Designing a nanobody against a Soonwooa T9SS sorting domain protein

A tyrosine marks this site, sitting on a strand just before a short loop. It belongs to the target, a T9SS type A sorting domain-containing protein from Soonwooa sp., shown here as what may be a single domain.

Target sequence: MVASNGVKASKLTVNVYPNLVIDDINIDLRTSKDGVAKIELYSLDGKLLKYENENLSNGINHIKVVFAQAAKGTKNLILVINTPEGNRISKKLVIK

Starting nanobody: EVQLVESGGGLVQAGGSLRLSCVASGIDFSISFLAWYRQPPGNERDWVATIFGDFPFYADSVKGRFTVSRDNAKNTLYLQMNSLEPEDTATYYCWDVFDEIWGQGTLVTVSS

Backbone model:
């Protein structure tokens, strides 16, 4: 028996913080391959406010999105992350 | 391909109710970003309501009177409209944000 305190490696795929956002969104994202992620911010009525492309590596990636000008006057945003694997992850954000 | 078909419009008296449906085909409804818009006669399309995940959002003019919902098993977006006013007269469209596809619309006429 390997001396193991096994850690479940699949517990977290994406984490977006803070929950109340001022200027920046932080994204911790696990990917299964190298490639480009497309990160988009939408208003609730479906208008695209901002997008960025990020080069990611296989494994855990940390992404910071600066959006203060894009979100001016908006209380709610929809964050969409299109991963290199072709997955789409969406989160609602509240702007302070 | 991707198609959105609205139904449920008609003529209703002020204070009445209607339920609109938008049936989607060619999309994965569970991961879609869908909204209701309306176009009053001679005017631009105005946002009415959005549903994102399980969270509904509304334009101020319809809060408390309209309810957006969806049934993923039926690929259908709903708009329940209560306490209708003549100002709600419009063609109502569903909008698929990611695919940039509009339905053909359903006309709602609210008479005083």
């Amino acid at each position: 028996m390997v001396a193991s305190n096994g850690v479940k490696a699949s517990k977290l795929t994406v984490n977006v913080y803070p929950n109340l956002v001022i200027d920046d969104i932080n994204i911790d994202l696990r990917t299964s391959k190298d490639g480009v992620a497309k990160i988009e911010l939408y208003s609730l009525d479906g208008k695209l406010l901002k997008y960025e492309n990020e080069n990611l590596s296989n494994g855990i990636n940390h992404i910071k999105v600066v959006f203060a000008q894009a979100a001016k006057g908006t209380k709610n945003l929809i964050l969409v992350i299109n991963t290199p694997e072709g997955n789409r992850i969406s989160k609602k954000l509240v702007i302070k | 391909e991707v198609q959105l078909v609205e139904s449920g419009g008609g003529l209703v008296q002020a204070g009445g109710s209607l339920r609109l449906s938008c049936v989607a085909s060619g999309i994965d409804f569970s991961i879609s970003f869908l909204a209701w818009y309306r176009q009053p006669p001679g005017n631009e399309r105005d946002w009415v309501a959005t549903i994102f995940g399980d969270f509904p959002f509304y334009a101020d003019s319809v809060k408390g009177r309209f309810t957006v919902s969806r049934d993923n098993a039926k690929n259908t977006l709903y708009l329940q409209m209560n306490s209708l006013e003549p100002e709600d007269t419009a063609t109502y469209y569903c909008w698929d944000v990611f695919d940039e596809i509009w339905g053909q619309g359903t006309l709602v006429t609210v008479s005083s």

Every structure and binding effect below is computed, and nothing is measured. Numbering runs sequentially along each chain, without an antibody scheme.

In the starting model, the binder's Phe33 (CDR1), Val97 and Phe98 (both CDR3) gather around target Tyr42. From CDR2, Phe52 lies against target Ile78, Ser90 and Lys91, and Phe57 against Leu44 and Lys92. Binder Tyr37 and Thr50 hydrogen-bond to the target's loop backbone at Asp45 and Leu44 respectively, while framework Trp47 rests on both loop residues.

Each round makes swaps in the reference, the best binder so far, which is initially the starting nanobody.

1. What does F33A/F98L do? Prediction: The variant comes out far behind, with no reliable binding pose. In the reference, Phe33 covers target Tyr42, Gly46 and Ile78, and Phe98 covers Tyr42, Val80 and Arg88. Removing both rings probably leaves much of this nonpolar surface bare.

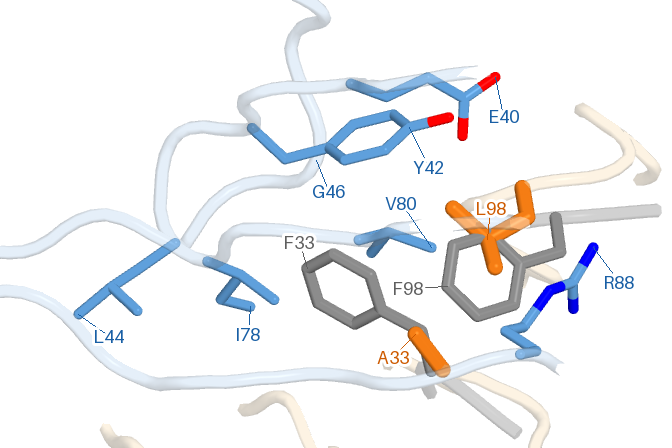
F33A/F98L near target Tyr42, Ile78, Val80 and Arg88, with old side chains gray, new ones orange and target residues blue. Each close-up shows one of several predicted models, with close polar atoms joined by dashes; only those that persist from model to model count as bonds in the text.

2. How does F33H/F52V/F57Y/V97Y fare? Prediction: Computed affinity falls sharply, and the binder's placement becomes uncertain. All four original side chains touch the target. Histidine adds polarity by target Tyr42, valine offers Ile78 less surface, and the tyrosines may crowd their neighbours, but these effects cannot be separated.

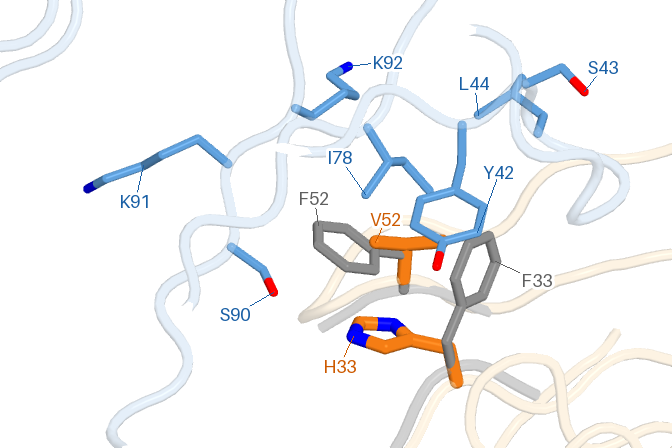
F33H/F52V overlaid on the reference pose, beside target Tyr42, Ile78 and Ser90.

3. What follows from W95K/F98D in CDR3? Prediction: It lands far behind, without a dependable pose. Binder Trp95 only grazes target Asp45, whereas Phe98 lies on Tyr42, Val80 and Arg88. The new charges look complementary to Asp45 and Arg88, yet any attraction probably fails to repay the lost aromatic packing.

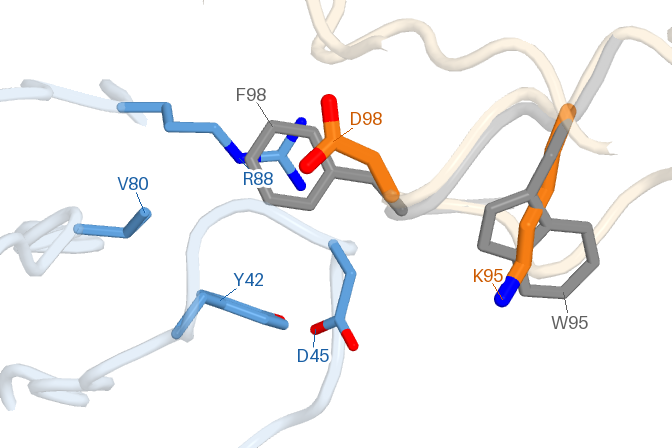
W95K/F98D overlaid on the reference pose, with target Tyr42, Asp45, Val80 and Arg88.

4. Where does S32I/F55W/P56T stand? Prediction: It comes out ahead and becomes the reference. In CDR2, Phe55 has no lasting target contact, but Trp55 reaches target Lys91 and Lys92. A broad indole suits the long carbon stems of lysines, which may explain the gain. Binder positions 32 and 56 make no consistent contact before or after, though they could contribute indirectly.

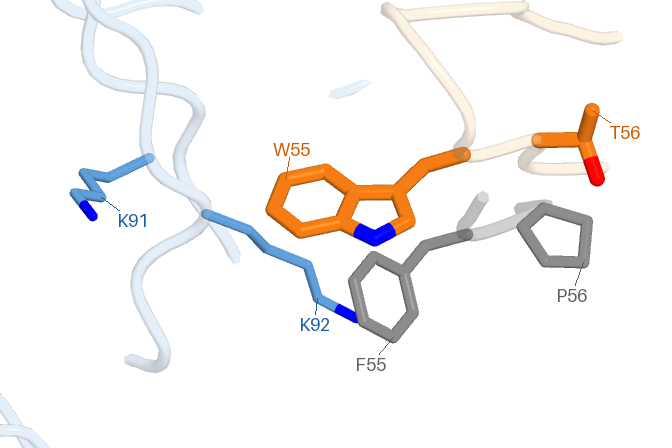
F55W/P56T with target Lys91 and Lys92.

5. What is the effect of I31F/F57R? Prediction: Modelled affinity falls. In CDR1, Phe31 keeps isoleucine's contact with target Arg88 and adds Ser90. Binder Arg57 still meets target Leu44 but loses Lys92. Placing a positive charge near that lysine plausibly costs more than the added contact returns.

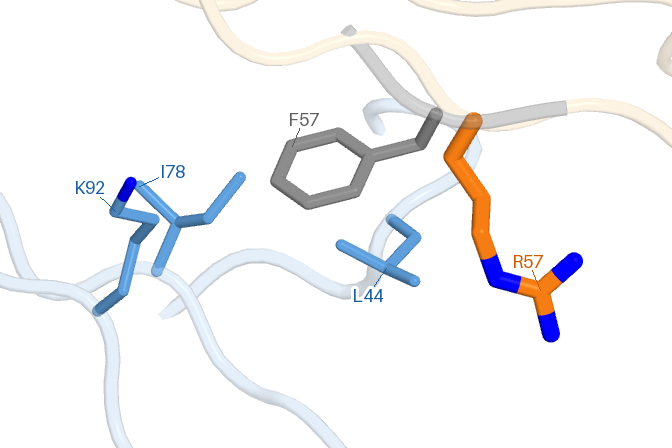
F57R beside target Leu44, Ile78 and Lys92.

6. How does A35L/F52W/F98Y compare? Prediction: It finishes behind the reference. Binder Leu35 presses on target Asp45 and Gly46, where alanine only brushes Asp45. Replacing Phe52, which now lies on target Ile78, Val80 and Ser90, with tryptophan gains a hydrogen bond to Ser90 but drops Val80. Binder Tyr98 keeps only target Arg88, and Phe33 loses target Gly46. The new contacts apparently do not offset the packing lost around Tyr42 and Val80.

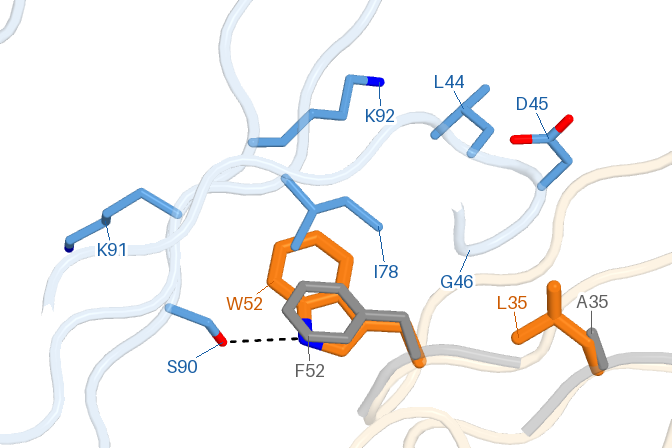
A35L/F52W with target Asp45, Gly46, Ile78 and Ser90.

7. What happens with F33Q/F52M/F98E? Prediction: Expected affinity falls steeply, and no convincing complex emerges. Three rings that cover target Tyr42, Ile78 and Val80 give way to flexible chains. Glutamine and glutamate are costly to take out of water, so they probably suit this patch poorly despite target Arg88 nearby.

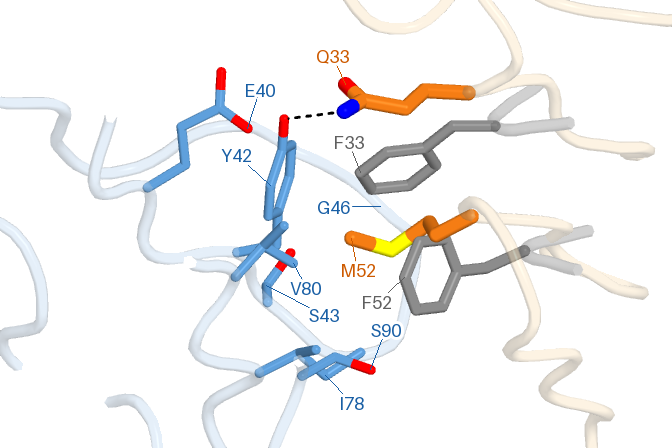
F33Q/F52M near target Tyr42, Ile78, Val80 and Ser90.

8. What does F57L/W95S/V97L bring? Prediction: This design trails by a wide margin and cannot be placed reliably. In the reference, Phe57 meets target Leu44 and Lys92, Trp95 skims the target loop, and Val97 fits against target Tyr42 and Gly46. Both leucines preserve nonpolar character, so altered shape or the missing tryptophan may be responsible.

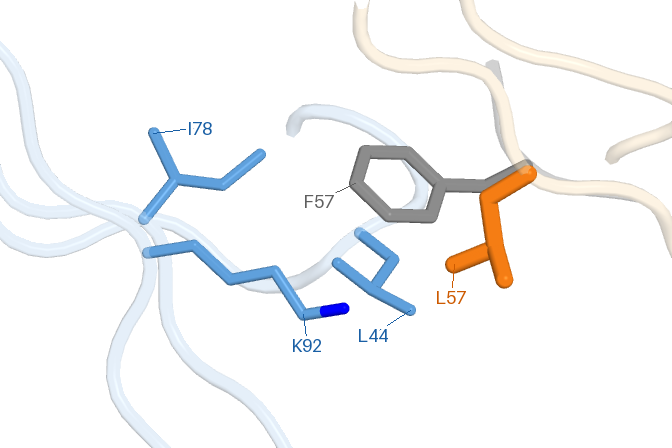
F57L overlaid on the reference pose, beside target Leu44, Ile78 and Lys92.

9. How does F33Y/V97L/F98V perform? Prediction: Far behind is where it ends up, with its pose unresolved. These swaps replace all three binder residues around target Tyr42. An added hydroxyl, a longer branch and a missing ring together probably spoil the fit, even though the surface stays largely hydrophobic.

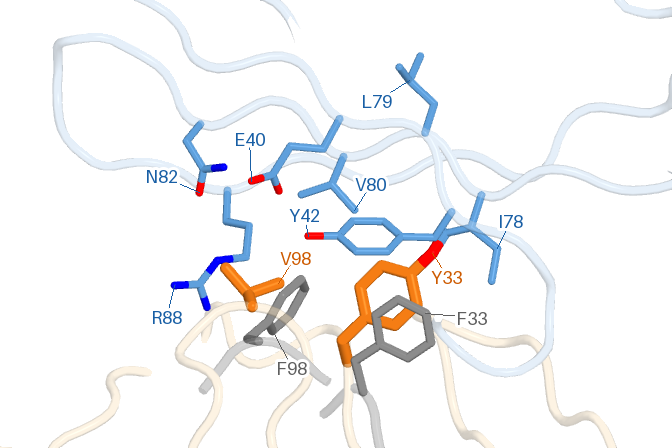
F33Y/F98V near target Tyr42, Ile78, Val80 and Arg88.

10. What comes of F33M/F52Y/F57L? Prediction: There is a large fall in computed affinity, and no trustworthy pose. Binder Phe33 and Phe57 present flat faces to target Tyr42 and Leu44 respectively, which methionine and leucine may not reproduce. Tyr52 could also put an unpaired hydroxyl near target Ile78.

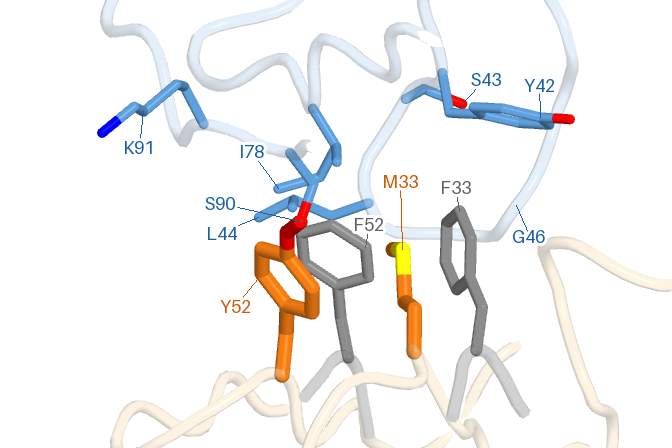
F33M/F52Y with target Tyr42, Gly46, Ile78 and Ser90.

11. Where does F33W/F57K/F98W land? Prediction: It comes out far behind, lacking a credible binding arrangement. Two tryptophans may be too bulky where the phenylalanines flank target Tyr42. Binder Lys57 also replaces a ring next to target Lys92 with a like charge, echoing round 5.

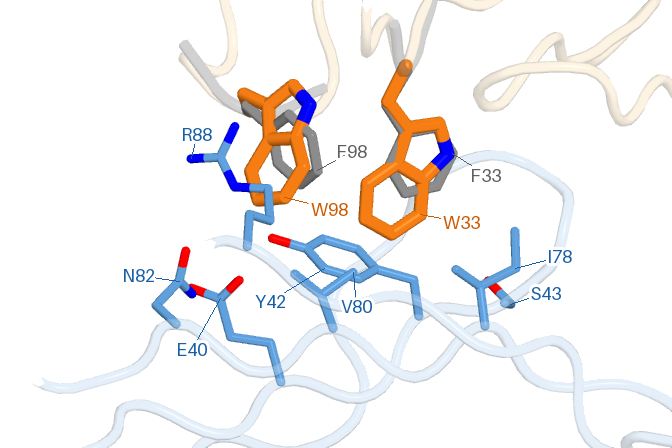
F33W/F98W overlaid on the reference pose, near target Tyr42, Val80 and Arg88.

12. What about F33S/F52Y/W55T/F98M? Prediction: Modelled affinity falls heavily, leaving the new contacts undefined. The binder gives up two rings at target Tyr42 and the indole along Lys91 and Lys92, while adding a hydroxyl near Ile78. Thinner packing across the site is the likely cause.

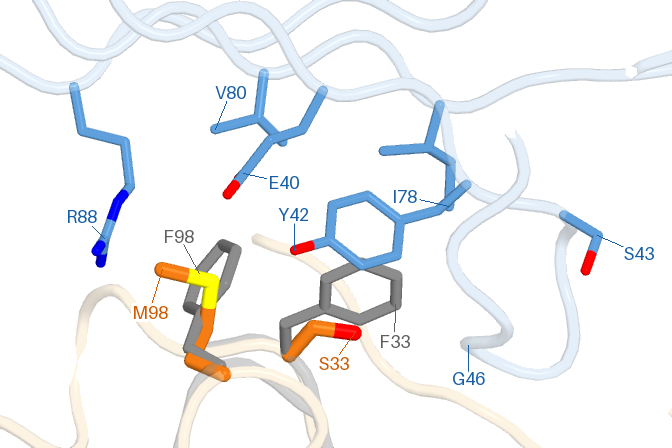
F33S/F98M overlaid on the reference pose, with target Tyr42, Ile78, Val80 and Arg88.

13. How does I31T/F33Y/V97T turn out? Prediction: It falls far behind, and its placement is unreliable. Binder Ile31 leans on target Arg88, while Phe33 and Val97 share target Tyr42 and Gly46. Each swap adds a hydroxyl with only a modest change of size, suggesting that polarity is unwelcome somewhere among these contacts.

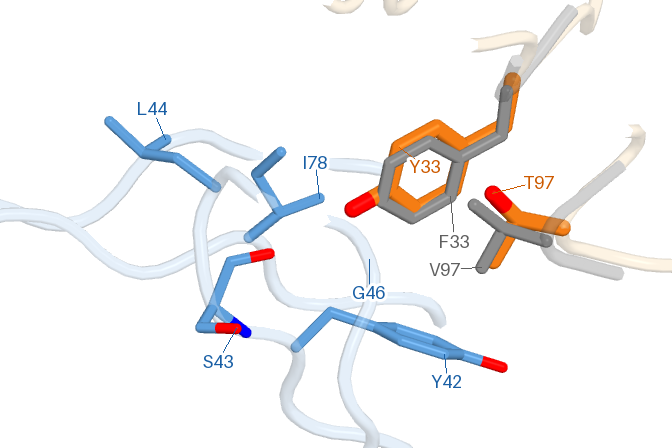
F33Y/V97T beside target Tyr42, Gly46 and Ile78.

14. What results from L34M/F52L/G53N/D99R? Prediction: Computed affinity rises, making this the reference. Binder Leu52 keeps target Ile78 but gives up phenylalanine's contacts with Val80 and Ser90, and Asn53 just brushes that serine. Binder positions 34 and 99 have no persistent contact in either design. The contacts do not explain the gain, but they show that position 52 can do without a ring here.

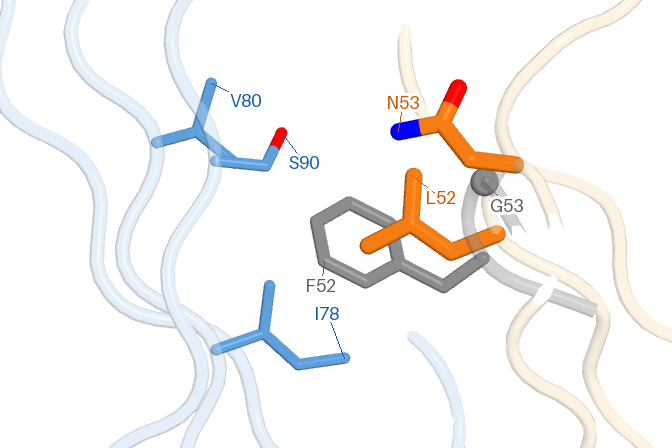
F52L/G53N with target Ile78, Val80 and Ser90.

15. What does F29G/E100N change? Prediction: The variant comes out ahead and takes over as the reference. Neither position, in CDR1 and CDR3 respectively, holds a target contact before or after. Elsewhere, binder Trp95 now settles against target Gly46. An indirect effect on loop shape or charge is possible, though neither swap can be credited alone.

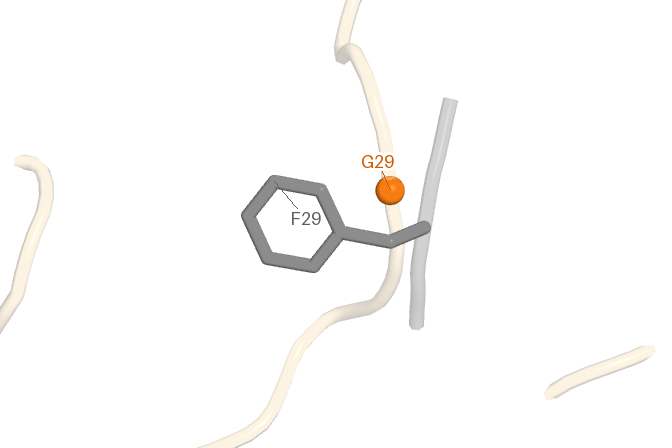
F29G in the binder, with no target residue near enough to draw.

16. How does F33W/L52I/N53D/F57L fare? Prediction: Expected affinity falls a long way, with no dependable pose. In the reference, Phe33 sits on target Tyr42 and Gly46, where tryptophan may be too large. The CDR2 swaps simultaneously alter branching at target Ile78, add charge near Ser90 and remove the ring against Leu44 and Lys92.

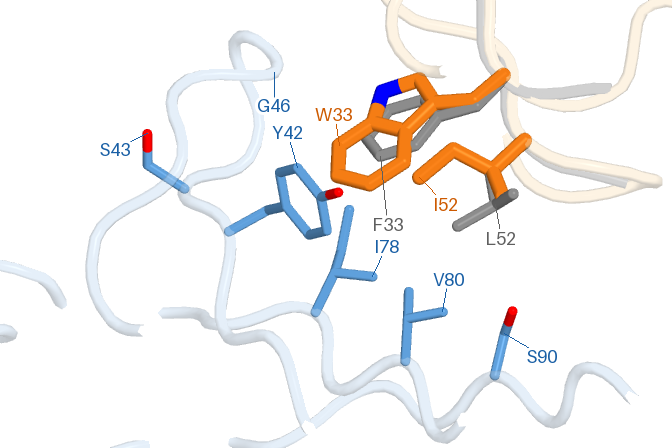
F33W/L52I overlaid on the reference pose, near target Tyr42, Gly46 and Ile78.

17. What is the effect of F33Y/W55H/W95Y/V97N? Prediction: It comes out far behind, and the complex is too uncertain to interpret. Binder Trp55 by now spans target Ser90, Lys91 and Lys92, which histidine probably covers less well. The other swaps bring polar groups to positions that rest on target Tyr42 or Gly46, possibly compounding the loss.

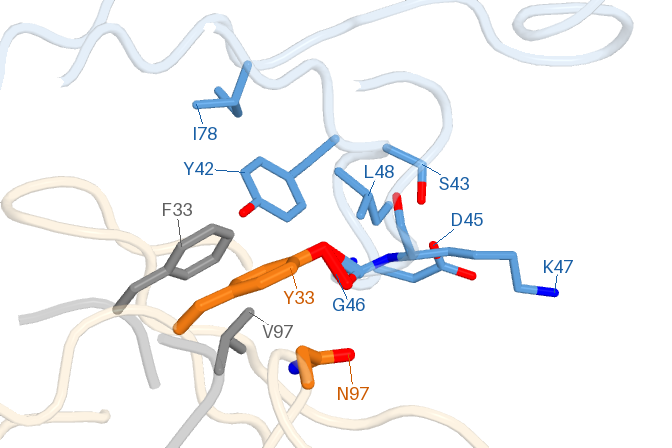
F33Y/V97N beside target Tyr42, Asp45 and Gly46.

The best design overall is that of round 15, carrying F29G/S32I/L34M/F52L/G53N/F55W/P56T/D99R/E100N. It comes out far ahead of the start in the prediction, and its interface is modelled with moderate confidence.

Final sequence: EVQLVESGGGLVQAGGSLRLSCVASGIDGSIIFMAWYRQPPGNERDWVATILNDWTFYADSVKGRFTVSRDNAKNTLYLQMNSLEPEDTATYYCWDVFRNIWGQGTLVTVSS

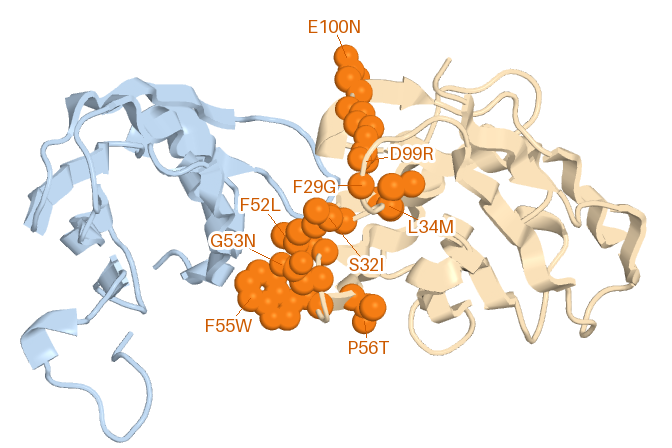
The whole final complex, with the target pale blue, the binder pale orange and side chains that differ from the start as orange spheres.

The predictions favor a binder that surrounds target Tyr42 with closely fitting nonpolar side chains: phenylalanine at 33 and 98, and valine at 97. At the target's Leu44 to Gly46 loop, the favored design keeps packing from Trp47, Phe57 and Trp95, plus backbone hydrogen bonds from Tyr37 and Thr50, although positions 37, 47 and 50 are never varied. It also lays a tryptophan at 55 along target Lys91 and Lys92, while leucine at 52 suffices for target Ile78.

The predictions disfavor shrinking, enlarging or adding polarity to the cluster around target Tyr42, placing a positive charge at binder position 57, and gaining contacts elsewhere at that cluster's expense. Because every round combines swaps, these preferences are inferred from patterns across variants rather than established one residue at a time.